# Shaping a nanobody against inositol-1-monophosphatase

The surface this nanobody covers on inositol-1-monophosphatase is mostly helical and lies near the start of the enzyme's chain. It mixes charged arginines and glutamates with nonpolar patches of alanine, isoleucine and leucine.

Target sequence: MRDELIGLAQAAGRIGLAYFRGAGTEKGVEEKGHLDLVTRADREVEAFLVSELQRLYPEDGICGEEGATHRPDARRQWVIDPIDGTFNFVRGMDPWAVSIGLYEDGAPAFGVIHAPARQETLSGGRGVDVLLNGEIVPPLPALDRKRGVIAVGFSTDTPVDKELAALRYILDDLKMTYRHCGSTTAAFLMLAAGQVDACLGFGVRSWDVMAALPVVEQLGGVSTIDWQASDILQKFDYLAGSAETVALARPILDWRPA

Starting nanobody: QVQLVESGGGSVQPGGSLRLSCVVSGYTVSNLNPGWFRQVPGKGLEWVSGIYSGGGITYYADSVKGRFTISQDNAKNTVYLQMNSLKPEDTAMYYCAARRIDIEELDVTAYWGKGTQVTVSS

In silico complex, binder last:
């Protein structure tokens, strides 16, 4: 399973990379350019993943960001984000990733995250060793409160006051700093590498986090998402990371408008 | 030399149907990712639909979902767009396009047809 999914994520990543670095030539009677080229990469990558996952796991369901849905009642669901970090992708910035997550029996079970432009592949899950580029990743480090970092994922759909309150709480109440990575999966790569202590997101979808959460759990981390009380199609506000950091940052999720 | 030739455009009343065809020559359509785009005069190109994985996977713009159907006949090297329940806002020049991805060279090559006019008016 792992080796096949790593290969699949890497092949999908090369499709995305062809669009990202684009040295192609246009041929035809009229040259129209590559209209919507960058945003259309998502559909090409998703179609490839859906086709291959259906071949490898014909009884499993598939849920994709670009609208793919297959066998929604299946016990096992592949929750995919063909290009996480679309804003970074459009801007030519390299923190973007292919995400393949397994949702099994009501919980995240396994994931693969591949960032092609960075040449990074993270894989792992519940009871499965976490590998980064084939090497075992150690458990999440203990929080050093004086050097704490929270990676934030903000959205245009989130009230600005909510995002500002989160930043104020991190900077002023916790005396920590933050990073805005432009990609939820890139933030989780930093978390797995011990470079940040938690990830915070507002209004994320399951495909943003499905591959990463079982990795975080296997590394000794925690998440605030209650999958038993959730539908995989809903939006989430969440924290995930070291248990101490998540506990300290938890009040961010209790924000209410004035 | 890859060529894409559209046909099947024309005038139709609202609620009517048309079927566009795009014949591909010089390359095997099942090794391309073909699709349809449209353009209203004075506006930018709008993506309408795409077909992937040798014809097995399809996507549609929200504005046409449920009304349009893309399909591919590999034996005829041809892509179709069945357009039902047409509305005046569907009036546009429709272009067939296809993309070839070379993952070894990290290249994307696009091929475009000359377009076929669709006019929906009462």
């Amino acid at each position: 399973m792992r080796d096949e999914l790593i290969g699949l994520a890497q092949a999908a990543g090369r499709i995305g990379l062809a669009y990202f670095r684009g040295a192609g030539t246009e041929k035809g009677v009229e040259e129209k350019g590559h209209l919507d080229l960058v945003t259309r990469a998502d559909r090409e990558v998703e179609a490839f993943l859906v086709s291959e996952l259906q071949r490898l796991y014909p009884e499993d369901g598939i849920c994709g960001e670009e609208g793919a849905t297959h066998r929604p009642d299946a016990r096992r669901q592949w929750v995919i984000d063909p290009i996480d970090g679309t804003f970074n992708f459009v801007r030519g910035m390299d923190p973007w990733a292919v995400s393949i997550g397994l949702y099994e029996d009501g919980a995240p079970a396994f994931g693969v995250i591949h960032a092609p432009a960075r040449q990074e592949t993270l894989s792992g899950g519940r009871g499965v060793d976490v590998l980064l580029n084939g090497e075992i990743v150690p458990p999440l480090p203990a929080l050093d409160r004086k050097r704490g970092v929270i990676a934030v994922g903000f959205s245009t759909d989130t009230p600005v006051d909510k995002e500002l309150a989160a930043l104020r709480y991190i900077l002023d109440d916790l005396k920590m700093t933050y990073r805005h990575c432009g990609s939820t999966t890139a933030a989780f790569l930093m978390l797995a590498a011990g470079q940040v202590d938690a990830c915070l997101g507002f209004g994320v979808r399951s495909w943003d986090v499905m591959a990463a959460l079982p990795v975080v759990e296997q590394l000794g981390g925690v998440s605030t998402i209650d999958w038993q009380a959730s539908d995989i199609l809903q939006k989430f506000d969440y924290l995930a990371g070291s248990a101490e950091t998540v506990a300290l940052a938890r009040p961010i999720l209790d924000w209410r408008p004035a | 030399q890859v060529q894409l030739v559209e046909s099947g455009g024309g005038s139709v009343q609202p609620g009517g149907s048309l079927r566009l065809s795009c014949v591909v020559s010089g390359y095997t359509v099942s090794n391309l990712n073909p699709g349809w785009f449209r353009q209203v005069p004075g506006k930018g190109l709008e993506w309408v639909s795409g077909i992937y994985s040798g014809g097995g996977i399809t996507y549609y713009a929200d504005s046409v979902k449920g009304r349009f159907t893309i399909s591919q006949d590999n034996a005829k090297n041809t892509v179709y767009l069945q357009m039902n329940s047409l509305k005046p806002e569907d009036t546009a020049m429709y272009y067939c396009a296809a993309r070839r991805i070379d993952i070894e060279e990290l290249d994307v090559t696009a091929y475009w047809g000359k377009g076929t006019q669709v006019t929906v008016s009462s």

Residues are numbered sequentially along each chain, without an antibody numbering scheme. Structures and outcomes alike are computed rather than measured, with each ranking reflecting how a model judges the predicted interface. Each round makes swaps in the parent, the best design so far.

## Round 1: Y52F + R99S + L106G

The binder's Tyr52, in CDR2, rests against target Glu44 and Ala47. In CDR3, Arg99 meets target Tyr19, while Leu106 covers target Arg14, Leu17 and Ala18.

The variant ranks better and becomes the parent. Phe52 adds contacts with target Arg40 and Arg43, Ser99 hydrogen-bonds to target Arg40 and Glu44, and Gly106 only grazes Ala18. Binder Asn33 also gains a backbone hydrogen bond with target Arg40. A small hydroxyl group probably suits Arg40's surroundings better than another positive charge, though the three swaps share the credit.

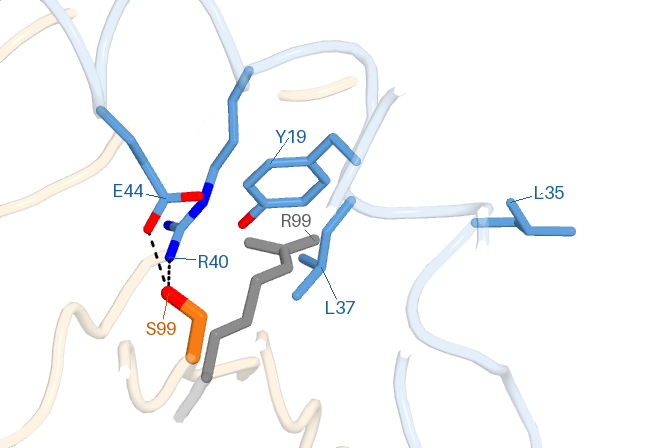
R99S beside target Tyr19, Arg40 and Glu44, with the old side chain gray, the new one orange and target residues blue. Dashes in these pictures mark polar contacts in a single prediction; the text follows the consensus of the predictions, so the two can differ.

## Round 2: N33Q + G35D + I57M

In CDR1, Asn33 hydrogen-bonds to target Arg40 and Glu44, and Gly35 skims Arg40. CDR2's Ile57 lies against target Ala47, Val50 and Ser51.

This combination ranks far worse, and the model cannot place it reliably. The longer glutamine may misalign the hydrogen bonds, or aspartate may crowd the space that glycine leaves open.

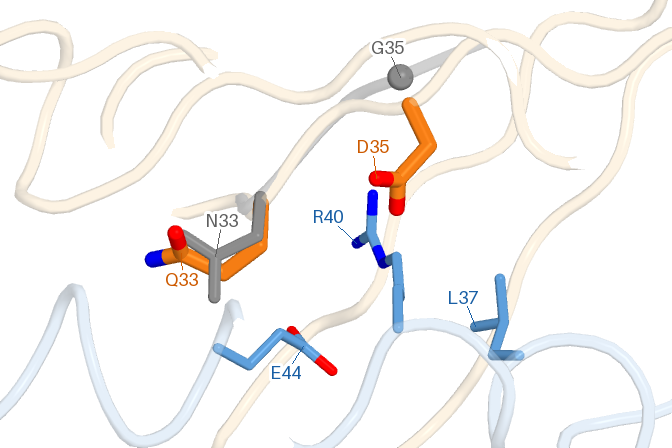
N33Q + G35D overlaid on the parent's pose, near target Leu37, Arg40 and Glu44.

## Round 3: G106R + T109N

Both positions belong to CDR3, where Gly106 brushes target Ala18 and Thr109 contacts target Lys27.

The pair ranks far worse, with no dependable pose to inspect. Arginine would put bulk and positive charge near target Arg14, a plausible cost.

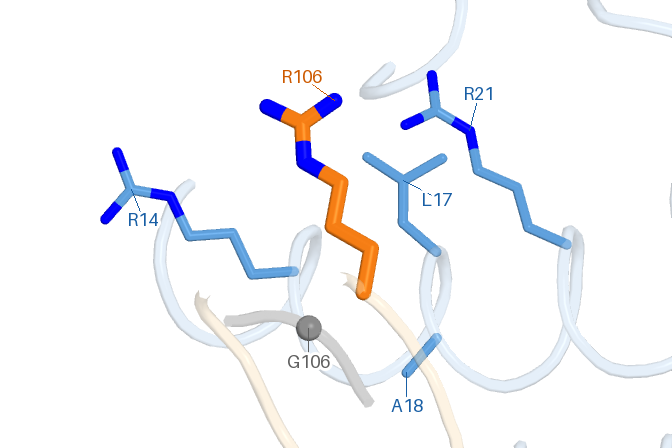
G106R with target Arg14, Leu17, Ala18 and Arg21.

## Round 4: S53A + A110F

Ser53 in CDR2 makes glancing contact with target Ser51. Ala110 in CDR3 sits against target His34 and Leu37.

The result ranks far better and takes over as parent. Phe110 reaches target Tyr19, Gly24, Leu37 and Arg40, and framework Trp47 picks up target Asp36, while Ala53 stays marginal. The ring probably fills space that alanine cannot, although neither swap is tested alone.

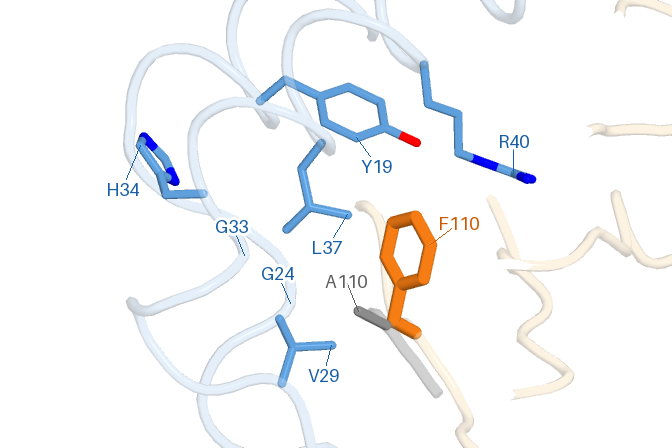
A110F among target Tyr19, Gly24, His34, Leu37 and Arg40.

## Round 5: E104G + D107F

These two CDR3 acids sit at the fringe, Glu104 just reaching target Arg14 and Asp107 just reaching target Ala18.

Replacing them ranks worse. Gly104 has no consistent partner, and Phe107 still only grazes Ala18. The framework trades contacts with target Asp36 and Leu37 for ones with His34 and Leu35. Losing negative charge near Arg14 may matter, but the local contacts do not settle it.

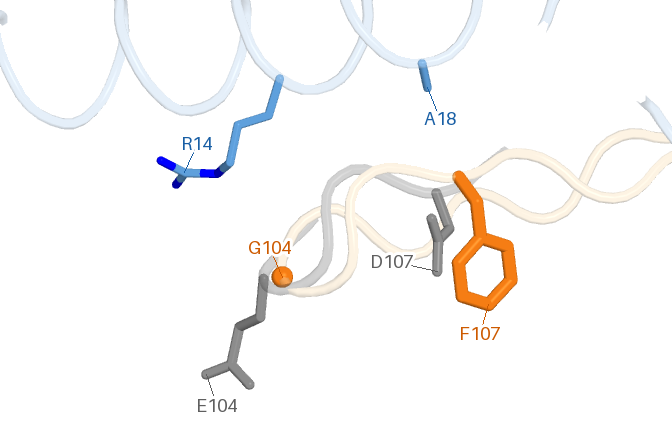
E104G + D107F near target Arg14 and Ala18.

## Round 6: F52E + A53H + V108W

Binder Phe52 spans target Arg40, Arg43, Glu44 and Ala47, while Ala53 skims target Ser51. Val108 in CDR3 nestles against target Ala18 and Tyr19.

The trio ranks far worse, and its placement is uncertain. Glutamate could repel target Glu44, and tryptophan may be too large for valine's spot.

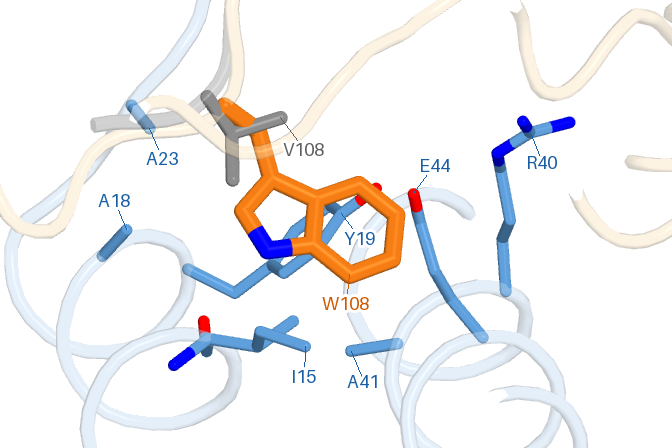
V108W overlaid on the parent's pose, near target Ile15, Ala18, Tyr19 and Ala23.

## Round 7: F52V + V108A

Two binder side chains shrink: Phe52, on the helix carrying target Arg43, and Val108, beside target Ala18 and Tyr19.

Together they rank far worse, yielding no trustworthy complex. Both remain nonpolar, so lost size and shape are the likelier explanation.

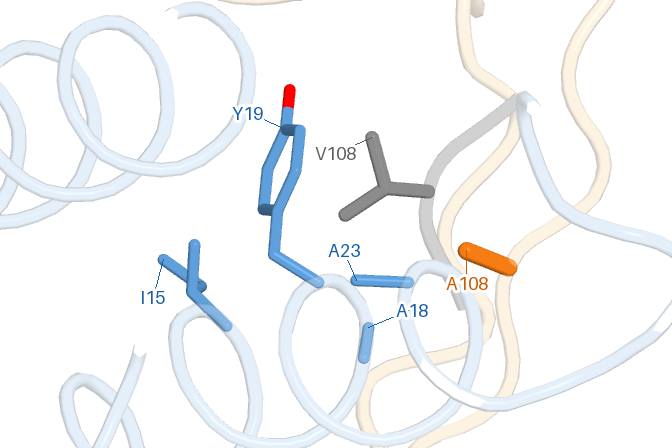
V108A with target Ile15, Ala18, Tyr19 and Ala23.

## Round 8: N33R + I57Q

Binder Asn33 hydrogen-bonds to target Arg40 and Glu44, and Ile57 covers target Ala47 and Val50.

The design ranks far worse and finds no convincing pose. Arginine might pair with Glu44 in principle, but like glutamine it may be too long here. Gln57 also brings a polar group to a nonpolar patch.

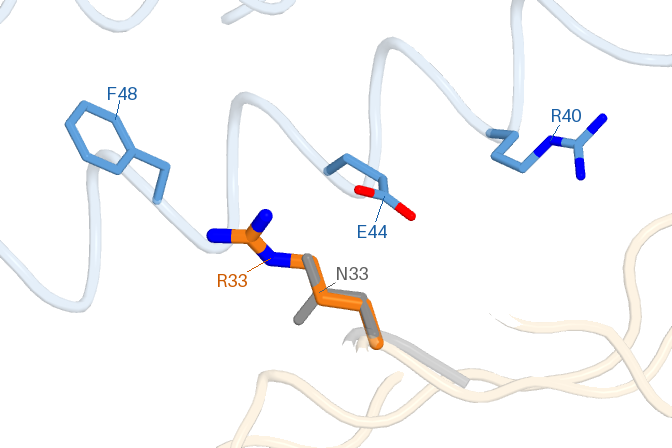
N33R beside target Arg40, Glu44 and Phe48.

## Round 9: F52D + F110V

The binder's Phe52 and Phe110 both touch target Arg40, with Phe52 extending to Ala47 and Phe110 to Tyr19, Gly24 and Leu37.

Without these rings the nanobody ranks far worse, and its position is unresolved. The shorter replacements probably cannot cover the same surface.

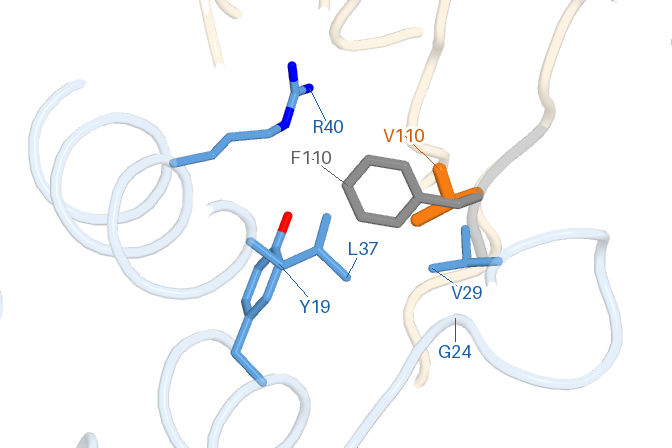
F110V overlaid on the parent's pose, near target Tyr19, Gly24, Leu37 and Arg40.

## Round 10: F52Y + G106L

These swaps restore two starting residues. In the parent, Phe52 contacts target Arg40, Arg43, Glu44 and Ala47, and Gly106 brushes target Arg14 and Ala18.

The reversal ranks worse. Tyr52 loses touch with target Arg40, as does the backbone hydrogen bond involving binder Asn33, while Leu106 meets target Leu17. This suggests that at least one of Phe52 and Gly106 helps beyond anything Ser99 provides.

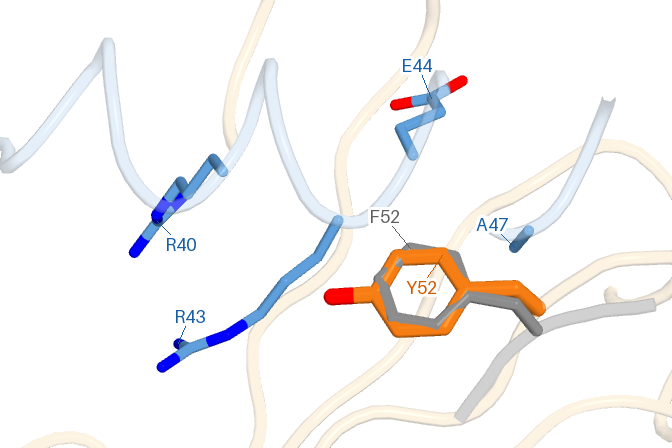
F52Y with target Arg40, Arg43, Glu44 and Ala47.

## Round 11: V108P + F110K

Binder Val108 and Phe110 share target Tyr19, with Ala18 and Leu37 among their respective partners.

This variant ranks far worse, leaving no reliable geometry. Proline may distort CDR3, and lysine puts a charge near target Arg40 in place of a broad ring.

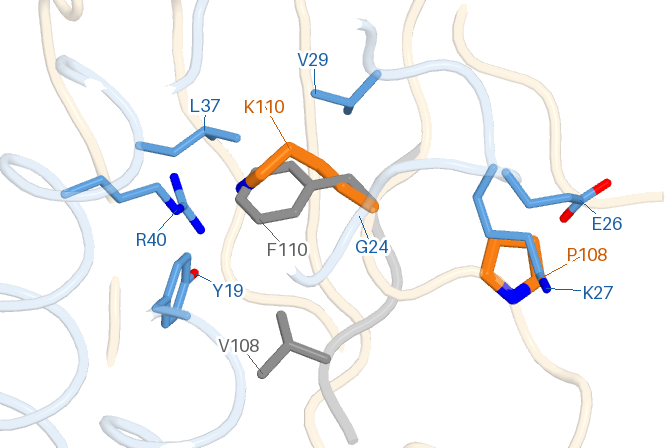
V108P + F110K overlaid on the parent's pose, near target Tyr19, Leu37 and Arg40.

## Round 12: A53G + S99T

Binder Ala53 lightly contacts target Ser51, while Ser99 hydrogen-bonds to target Arg40 and Glu44.

The pair ranks better and is carried forward. Thr99 keeps both hydrogen bonds and also presses against Glu44, whereas Gly53 has no lasting contact. Binder Tyr59 gains target Ala47, and Phe110 gains target Ala23. Threonine's extra methyl plausibly tightens the fit, though glycine may also help CDR2 settle.

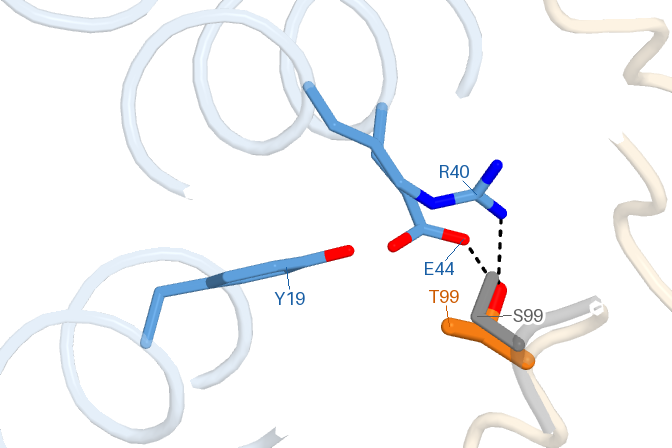
S99T beside target Tyr19, Arg40 and Glu44.

## Round 13: F52L + Y59M

CDR2's Tyr59 lies against target Arg43, Glu46, Ala47 and Glu66, hydrogen-bonding to Glu46. Binder Phe52 shares Arg43 and Ala47.

The swaps rank far worse, with no credible placement. Leucine and methionine may be poor substitutes for flat rings, and methionine lacks tyrosine's hydroxyl.

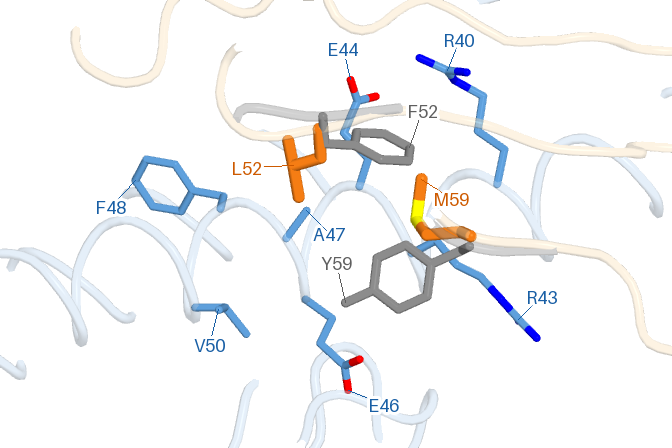
F52L + Y59M overlaid on the parent's pose, near target Arg43, Glu44, Glu46 and Ala47.

## Round 14: Y59M + G106V

Binder Tyr59, the partner of target Glu46, now changes alongside Gly106, which skims target Arg14 and Ala18.

The outcome is a worse ranking. Met59 loses the Glu46 hydrogen bond and the contact with target Glu66. Val106 engages target Arg14, Leu17 and Ala18, but binder Phe110 loses target Arg40. Added contact at the edge apparently fails to repay the losses elsewhere.

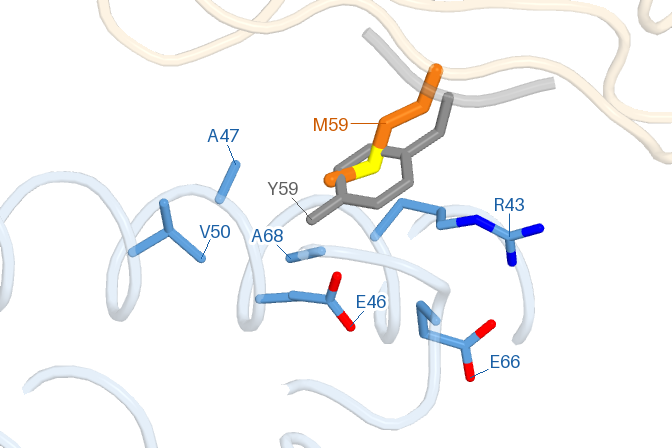
Y59M with target Arg43, Glu46, Ala47 and Glu66.

## Round 15: G35Y + G106F

Two binder glycines become aromatic. Gly35 grazes target Arg40, and Gly106 just reaches target Arg14 and Ala18.

The design ranks far worse and cannot be positioned with confidence. Crowding or altered backbone shape at either site could be responsible.

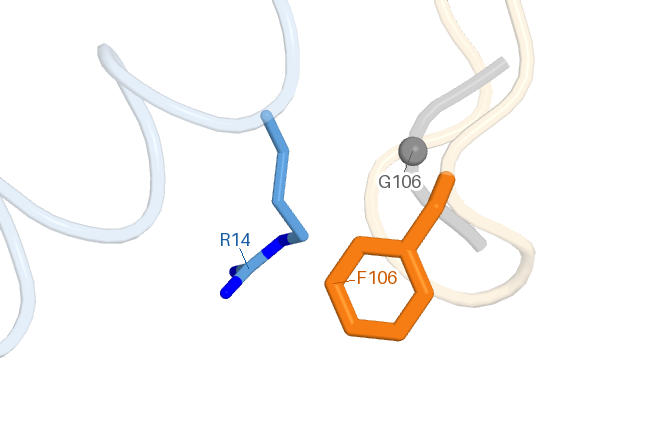
G106F overlaid on the parent's pose, near target Arg14.

## Round 16: F52G + I101K

Binder Phe52 covers target Arg40, Arg43, Glu44 and Ala47, while CDR3's Ile101 bridges target Ile15 and Glu44.

This combination ranks far worse, without a clear pose. Any attraction between lysine and Glu44 seems outweighed by the loss of nonpolar contact.

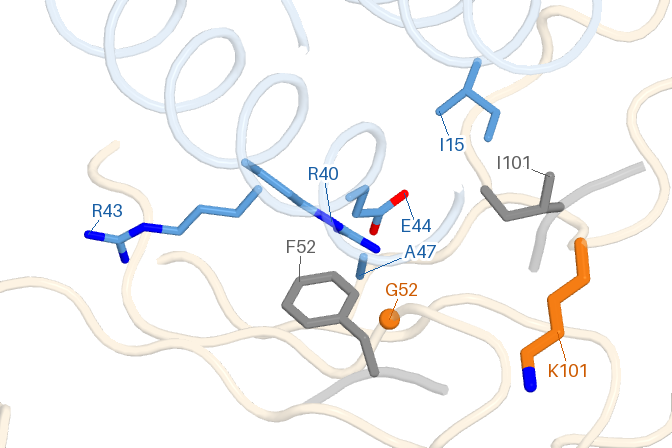
F52G + I101K with target Ile15, Arg40, Arg43, Glu44 and Ala47.

## What this target wants

The best design comes from round 12. It carries Y52F + S53G + R99T + L106G + A110F, ranks far better than the start and has a confidently predicted interface.

Final nanobody: QVQLVESGGGSVQPGGSLRLSCVVSGYTVSNLNPGWFRQVPGKGLEWVSGIFGGGGITYYADSVKGRFTISQDNAKNTVYLQMNSLKPEDTAMYYCAATRIDIEEGDVTFYWGKGTQVTVSS

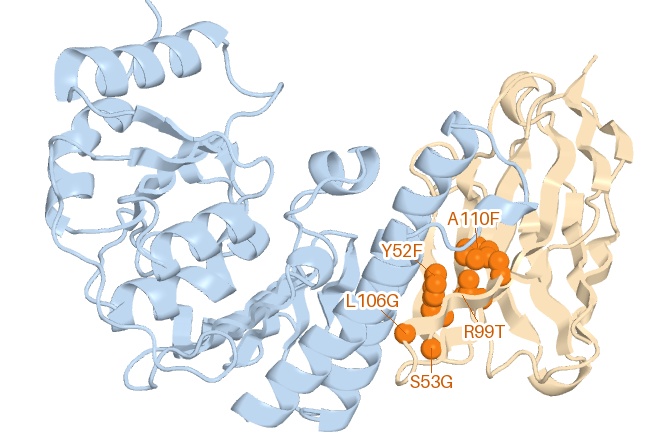
The final complex, with the target pale blue, the binder pale orange and side chains that differ from the start as orange spheres.

The predictions favor a binder centered on target Arg40 and Glu44. Compact polar residues, Asn33 and Thr99, supply hydrogen bonds there, flanked by the rings of Phe52 and Phe110. Binder Tyr59 adds a ring and a hydrogen bond to target Glu46. The binder's branched nonpolar residues cover the remaining patches: Ile57 at target Ala47 and Val50, and Ile101, Ile103 and Val108 around target Ile15.

The predictions disfavor designs that remove those rings, lengthen binder Asn33, put charges in the nonpolar positions or enlarge binder Gly35 and Gly106. Because every round combines swaps, these preferences are inferences from recurring patterns.